The target is a bacterial type II toxin-antitoxin system RelE/ParE family toxin.

Target sequence: MMFSLRLTEAAQSDIIEILVWSEAEFGERVRGLYEHLIATALRDIAAAPERPGSKSRPELGSDARSWHLRGSRDRARRSDGVVNRPRHFLIYKVADNRTIVITRILHDAMELRRHLPSSADHPFRDADH

Starting antibody Fv, with heavy and light chains each numbered sequentially: VH: EVQLLESGGGLVQPGGSLRLSCAASGFDDDDYSLSWVRQAPGKGLEWVSAIRLLLGITYYADSVKGRFTISRDNSKNTLYLQMNSLRAEDTAVYYCAKFDSGRSYWGQGTLVTVSS VL: DIQMTQSPSSLSASVGDRVTITCRASQSINNKLNWYQQKPGKAPKLLIYAYKKLASGVPSRFSGSGSGTDFTLTISSLQPEDFATYYCQQYNSGPPSTFGQGTKVEIK

Co-folded model of the target and the binder:
């Protein structure tokens, strides 16, 4: 049985920014691929919020978790393409009553900035510094 | 061919409620947005609300936030606008619309009259 | 919300005149601007998209120009069938997709 899913206002704004950016940079077809990728990832998390590849993020809150969009890439493939190198995390928590709250969708480079000095997870230093 | 057909307009008293429907057909998938746009008699076009169908993200003009709710029946390709706490200034023809690059699709409109 | 201001609110012109309608956005809209024509009792008809591209079936006397926040619809030689109200709309890849208040073009 799937969990209920809710997007916070911040998460909706994050998604809109990604879609605006992708259309501006790559056109309407690629924006559609991004939209489908995000929708697939939301469905994946709603089906199994602690699925393999989901990571606990206690530095973001005791119940916080992350899912990198690359984990949904292959399931999001369409006849007109796929997002080849997804660069975003879904940040979410599992609330009581089997509800998943998506709190943010962040670029994986932005996560580096959020893990200032006390972070035990260092996934992005090698890529960007 | 894409077709949009509105229904559910009518006469309602201030403070009342009304639910508009938009039957959408001819679309291949859900990776688009649908909008409600209204036009008061003798006035200009006012965008009211929209939904991104694939993500379920909803948007509202400030003039209707908290009073109107946009939703969709996935099984029927039907868009709804639930209008609560109606005011005289909500009197308008309400259009269902889709805005593509190079195309726009509009229904025929449905009249909502809010009057004592 | 992005505010769209059209100018003028109305104008009268003769057949054959060059007509210019302007639309100003309160912030940059990345050239995501449409122009619509609306005749009484009918739904709006798309004329121009992406600020300068003609929609299918629209006569070449209609043209769009501008950039940033300032955009113009031009009718190079006004025809009797061009009596209508014209609206700009911004659609910068996300709601709200706001409209200008409209410009009524009356044929003398």
């Amino acid at each position: 049985m799937m969990f209920s899913l809710r997007l916070t206002e911040a998460a909706q704004s994050d998604i809109i920014e990604i879609l605006v950016w992708s259309e501006a940079e790559f056109g309407e077809r690629v924006r559609g691929l991004y939209e489908h990728l995000i929708a697939t990832a939301l469905r994946d998390i709603a089906a199994a919020p602690e699925r393999p590849g989901s990571k606990s993020r206690p530095e973001l809150g005791s119940d916080a978790r992350s899912w990198h969009l690359r984990g949904s890439r292959d399931r999001a493939r369409r006849s007109d393409g796929v997002v080849n190198r997804p660069r975003h995390f879904l940040i979410y928590k599992v609330a009581d009553n089997r509800t998943i709250v998506i709190t943010r969708i962040l670029h994986d480079a932005m996560e580096l900035r959020r893990h200032l000095p006390s972070s035990a997870d260092h996934p992005f230093r090698d890529a960007d510094h | 061919e894409v077709q949009l057909l509105e229904s559910g307009g009518g006469l309602v008293q201030p403070g009342g409620s009304l639910r508009l429907s938009c039957a959408a057909s001819g679309f291949d998938d859900d990776d688009y947005s649908l909008s409600w746009v209204r036009q008061a008699p003798g006035k200009g076009l006012e965008w009211v609300s929209a939904i991104r169908l694939l993500l379920g993200i909803t948007y509202y003009a400030d003039s209707v936030k908290g009073r109107f709710t946009i939703s969709r029946d996935n099984s029927k390709n039907t868009l709804y606008l639930q209008m609560n706490s109606l005011r005289a200034e909500d009197t308008a023809v309400y259009y269902c619309a889709k805005f593509d690059s190079g195309r726009s699709y509009w229904g025929q409109g449905t009249l909502v009259t809010v009057s004592s | 919300d992005i505010q769209m201001t059209q100018s003028p609110s109305s104008l009268s012109a003769s057949v054959g005149d060059r007509v210019t309608i302007t639309c100003r956005a309160s912030q940059s809209i990345n050239n995501k601007l449409n122009w619509y024509q609306q005749k009484p009792g009918k739904a709006p008809k798309l004329l121009i998209y992406a600020y300068k591209k003609l929609a299918s079936g629209v006569p070449s006397r209609f043209s769009g120009s501008g950039s940033g926040t300032d955009f113009t619809l031009t009718i190079s030689s006004l025809q009797p069938e061009d009596f209508a109200t014209y609206y700009c709309q911004q659609y910068n890849s996300g709601p709200p997709s706001t409209f200008g208040q409209g410009t009524k073009v009356e044929i003398k």

Every structure described here, and every gain, loss or lack of change in binding, comes from computation rather than measurement.

Does heavy L54->Y do anything to binding at all? Yes, it is predicted to weaken it greatly. In the starting design, this CDR-H2 leucine lies against the target's E35, H36 and A39, along the face of a helix. With tyrosine, the model cannot place the antibody reliably, so there are no new contacts to compare. A large, rigid ring may be too much for the space. The starting design remains the current lead.

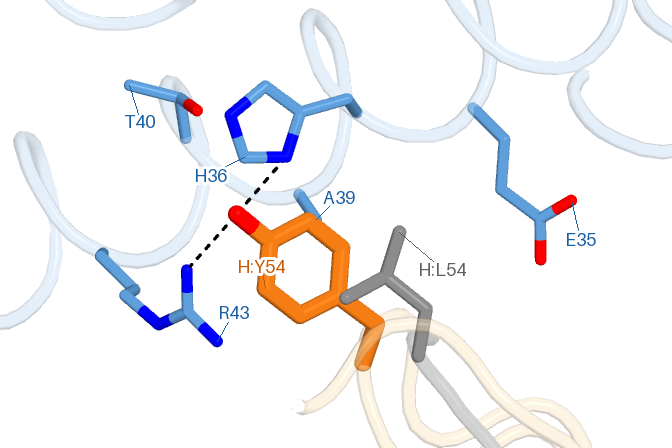
Heavy L54->Y near target E35, H36 and A39, with the old side chain in gray, the new one in orange and target residues in blue. Dashes in these pictures mark polar contacts in a single prediction; some don't hold up in repeat predictions, and the text doesn't count them.

Does binding rise after heavy L54->M, heavy L55->N and light S93->G together? No, it is predicted to fall steeply. The CDR-H2 leucines originally cover target E35, H36, I38 and A39 between them, while light S93 in CDR-L3 only grazes target I16 and V20. This candidate has no dependable bound structure. Trading hydrophobic leucine for polar asparagine could be costly, but the blame cannot be assigned among simultaneous changes. None is kept.

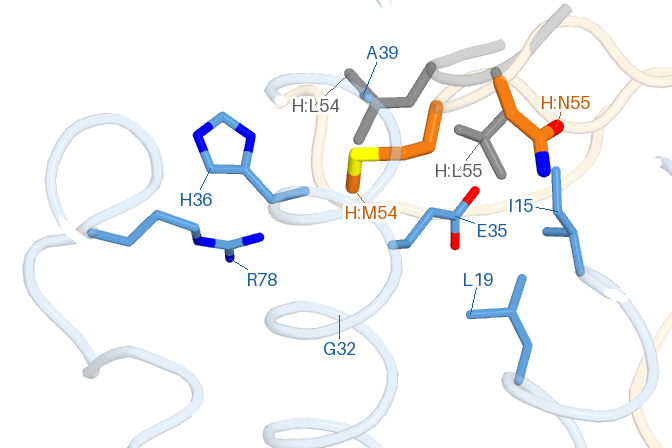
Heavy L54->M and L55->N, laid onto the earlier design's pose, near target residues including E35, H36 and A39.

Is binding to the target worse or better with heavy L55->W? Much worse, the prediction says. Heavy L55 nestles against target E35, I38 and A39, and with tryptophan the antibody's position becomes uncertain. Both side chains are hydrophobic, so the likely trouble is the size and shape of the indole ring. The leucine stays.

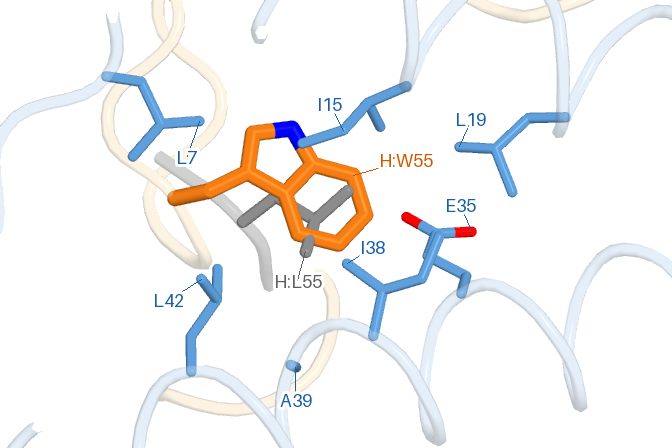
Heavy L55->W beside target residues including E35, I38 and A39.

What's the verdict on light S93->R? Favourable: predicted binding improves. Where serine hardly reaches target I16 and V20, arginine forms a salt bridge with target E17 and rests against V20. It seems well suited to a helix that displays acidic and hydrophobic residues side by side, since its charged tip can pair with one while its carbon stem covers the other. This candidate becomes the current lead.

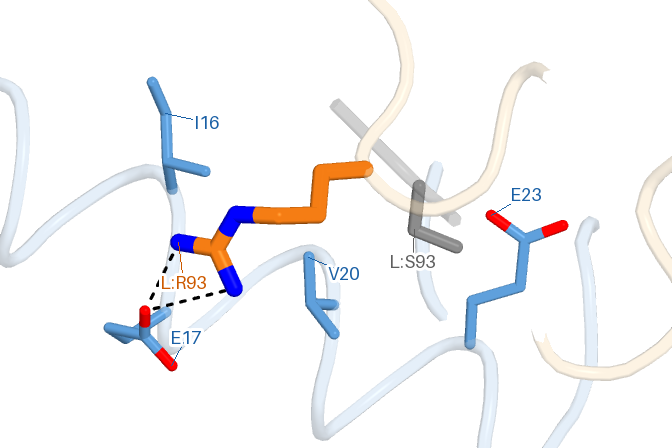
Light S93->R beside target I16, E17, V20 and E23.

Does heavy L55->F make any difference to binding? Yes, the model has it weakening sharply. The leucine's fit against target E35, I38 and A39 gives way to a complex that cannot be modelled with confidence. Phenylalanine is smaller than tryptophan yet also fares badly, which suggests that this site has little room for a flat aromatic ring. The current lead is unchanged.

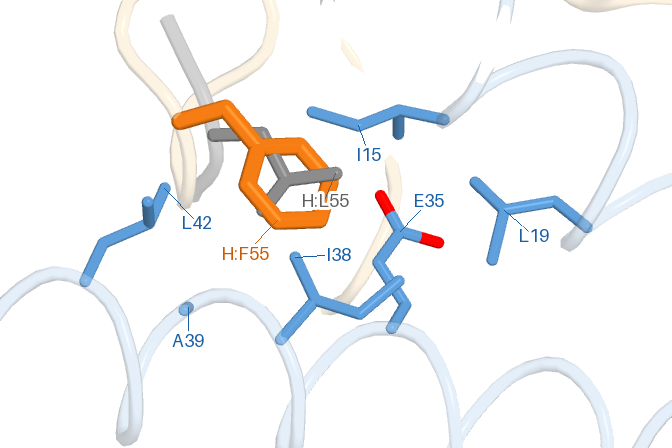
Heavy L55->F with target I38, A39 and their neighbours.

Does binding go up after heavy Y59->D? No, it goes down in the prediction. This CDR-H2 tyrosine leans on target I16, whereas aspartate makes no lasting contact, and the antibody shifts on the target. A close approach of like charges, heavy D31 and target E35, also disappears, but that does not save the candidate. A short, charged side chain is probably a poor neighbour for isoleucine. Tyrosine is retained.

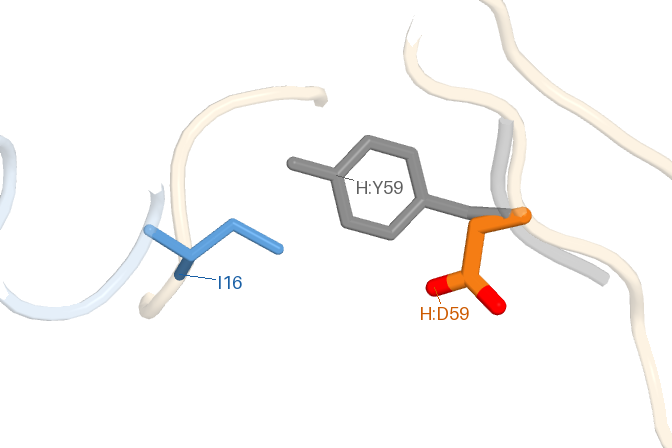
Heavy Y59->D next to target I16.

Does heavy L54->I make binding worse or better? Most likely far worse, going by the model. Leucine touches target E35, H36 and A39, but isoleucine holds on to A39 alone. The side chains have the same atoms and similar hydrophobicity, so shape is the probable cause: isoleucine branches nearer the backbone and may be unable to spread across the helix in the same way. The substitution is dropped.

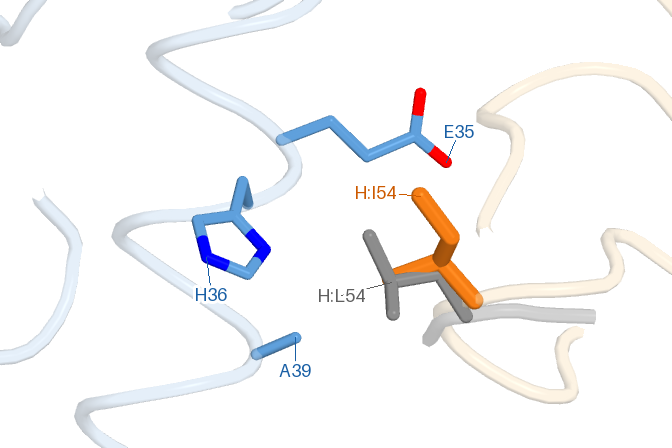
Heavy L54->I facing target E35, H36 and A39.

What's the verdict on heavy S101->K? Favourable, with stronger predicted binding. The serine in CDR-H3 only skims target E28, while lysine forms a salt bridge with it. As at light position 93, a small residue with a marginal contact gives way to a long, positive one, and the added reach and complementary charge plausibly explain the gain. The current lead now carries light R93 and heavy K101.

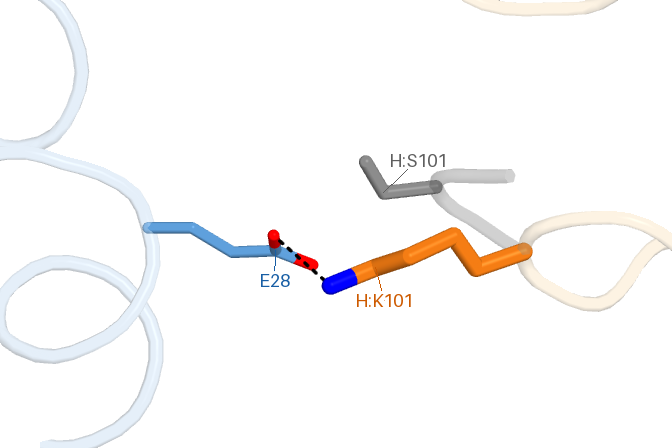
Heavy S101->K beside target E28.

Does heavy L55->I do anything to binding? Not really, it is predicted to be about neutral. Isoleucine keeps the leucine's contacts with target E35 and A39, though it loses I38. Position 55 apparently accepts another aliphatic side chain of the same size, unlike its neighbour at 54, so a conservative swap has to be judged site by site. With no clear gain, the current lead keeps leucine.

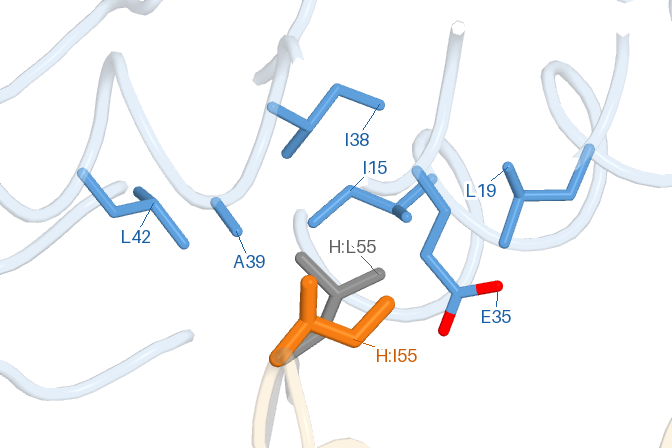
Heavy L55->I among target residues including E35, I38 and A39.

Does binding rise with heavy L54->D? No, the computed result is a large fall. In the current lead, leucine sits against target E35 and A39. Aspartate just brushes A39 and L42, and the whole antibody moves. Heavy T58 gains a hydrogen bond to target Q12, light K32 gains a salt bridge with target E28, and heavy D31 moves away from the like charge of E35. However, heavy R52 comes off target L19 and heavy L55 comes off E35. Putting a negative charge beside a glutamate while removing hydrophobic surface probably costs more than the new bonds return. The candidate is set aside.

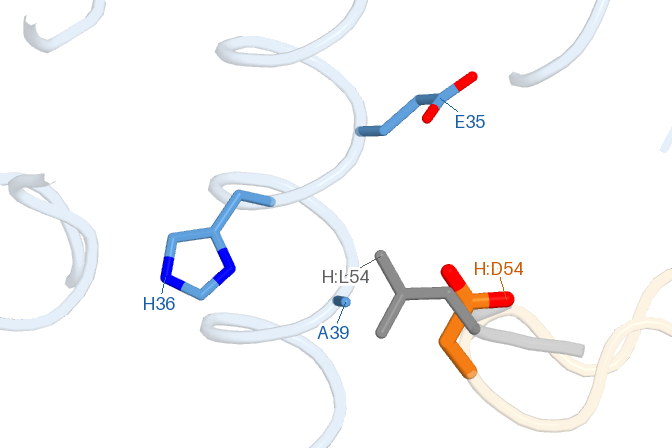
Heavy L54->D near target E35, H36 and A39.

Is binding worse or better with the combination of heavy D31->G, heavy R52->L and light K32->R? Far worse, by the model's estimate. Glycine at heavy 31, in CDR-H1, removes a negative charge close to target E35. Leucine at heavy 52, in CDR-H2, gives up the arginine's salt bridge with E35 and its contact with target L19, along with its closeness to the positive target R31, and only grazes I16 and E35. Arginine at light 32, in CDR-L1, rests on target V20 instead of bridging to E23 as lysine does.

The antibody also shifts: heavy I57 trades target I16 for L7, and heavy T58 loses a backbone hydrogen bond to target Q12. The lost salt bridges are a reasonable explanation, although no substitution is tested alone. None is carried forward.

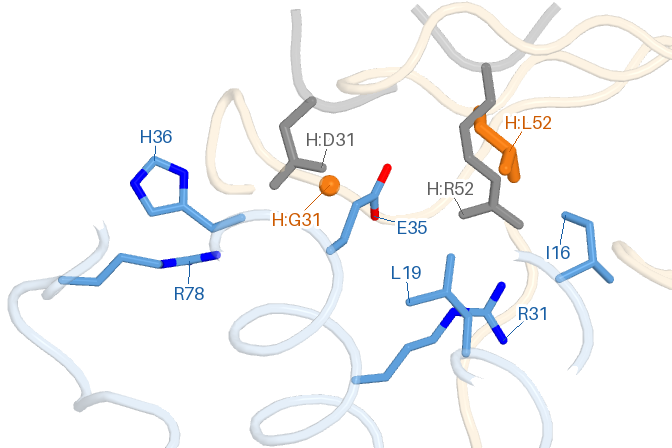
Heavy R52->L and D31->G with target residues including I16, L19, R31 and E35.

What's the verdict on heavy L54->F? Unfavourable, with much weaker predicted binding. The leucine's contacts with target E35 and A39 are replaced by no trustworthy arrangement at all. Phenylalanine lacks tyrosine's hydroxyl, so that group alone is unlikely to explain the earlier loss. Taken with isoleucine and aspartate, the result points to a need for leucine's particular shape as well as its hydrophobicity. The current lead stands.

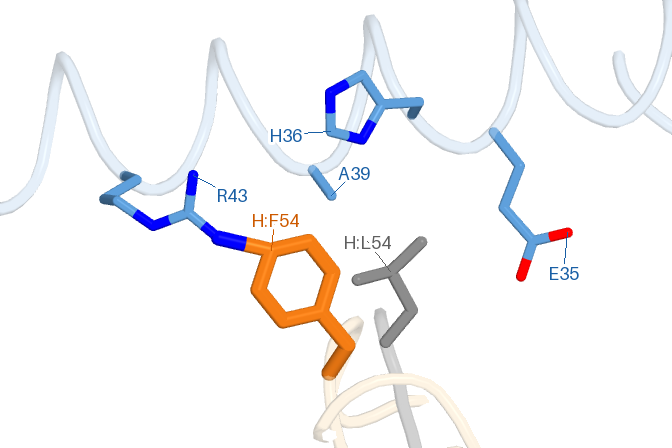
Heavy L54->F near target E35, H36, A39 and R43.

Do heavy F99->L, light N30->R and light G94->Y together do anything to binding? Yes, they are predicted to strengthen it. None of the original residues has a stable contact with the target. Afterwards, light R30 in CDR-L1 lies against target A24, light Y94 in CDR-L3 lightly touches target I16 and R31, and heavy L99 in CDR-H3 still makes no steady contact.

Elsewhere, heavy D31 gains a salt bridge with target R31, while heavy K101 comes close to that same positive charge. Heavy R52 leaves target L19 and heavy Y59 leaves I16, so neither contact appears indispensable. Broader light-chain coverage and the new bridge may both help, but no single substitution can take the credit. All three enter the current lead.

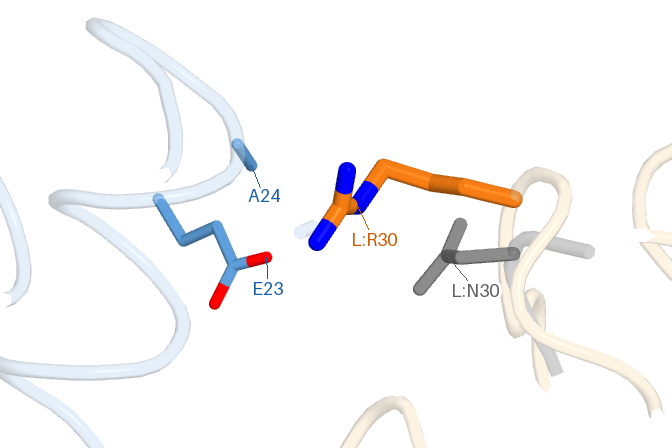
Light N30->R beside target E23 and A24.

Does binding rise after light R93->S? No, it is predicted to drop a long way. Arginine covers target I16 and V20 and bridges to E17, whereas serine has no persistent contact. Heavy Y59 returns to I16 and heavy K101 moves away from target R31, but heavy I57 loses I16 and light R30 loses A24. Because this reversal changes only one residue, it supports the value of R93, which may also steady the contacts around it. Arginine is kept.

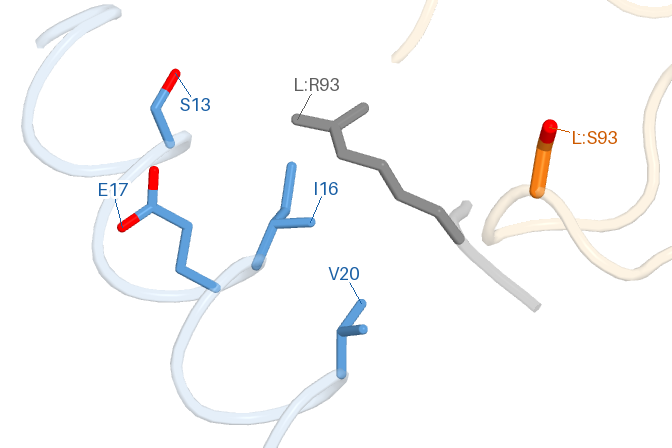
Light R93->S with target S13, I16, E17 and V20.

The best design overall carries heavy F99->L and S101->K with light N30->R, S93->R and G94->Y. It is predicted to bind far better than the starting design, and its interface is modelled with confidence.

Final sequence: VH: EVQLLESGGGLVQPGGSLRLSCAASGFDDDDYSLSWVRQAPGKGLEWVSAIRLLLGITYYADSVKGRFTISRDNSKNTLYLQMNSLRAEDTAVYYCAKLDKGRSYWGQGTLVTVSS VL: DIQMTQSPSSLSASVGDRVTITCRASQSIRNKLNWYQQKPGKAPKLLIYAYKKLASGVPSRFSGSGSGTDFTLTISSLQPEDFATYYCQQYNRYPPSTFGQGTKVEIK

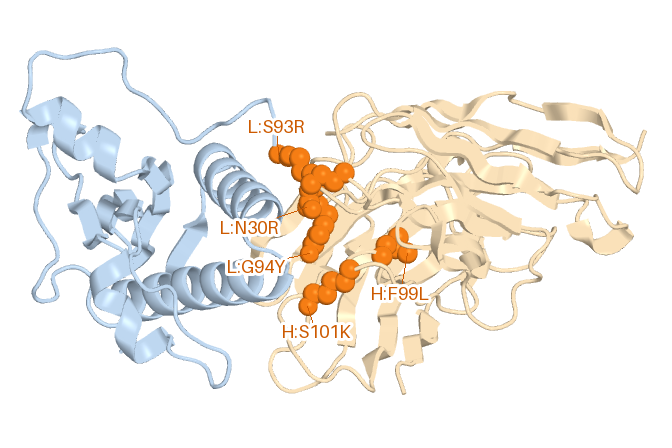
The whole final complex, with the target in pale blue, the antibody in pale orange and side chains that differ from the start as orange spheres.

Against this target, the predictions favour a close aliphatic fit on the helix bearing E35, H36, I38 and A39. That means leucine at heavy 54 and leucine or isoleucine at heavy 55. Nearby, heavy I57 covers target Q12, I15 and I16, and the heavy T58 backbone hydrogen-bonds to Q12.

They also favour long, positive side chains facing the target's glutamates, with the best evidence for light R93, which pairs with E17 while covering I16 and V20. Lysine is preferred to serine at heavy 101, although its bridge to E28 is absent from the final model. Heavy R52 with target E35, light K32 with E23 and framework heavy K65 with E9 follow the same pattern, while heavy D31 pairs with target R31 and light R30 rests on A24, though none of these is tested alone.

The changes to avoid, on these predictions, are aromatic rings at heavy 54 or 55, isoleucine or aspartate at heavy 54, aspartate at heavy 59, serine at light 93, and combinations that give up the salt bridges to target E35 and E23.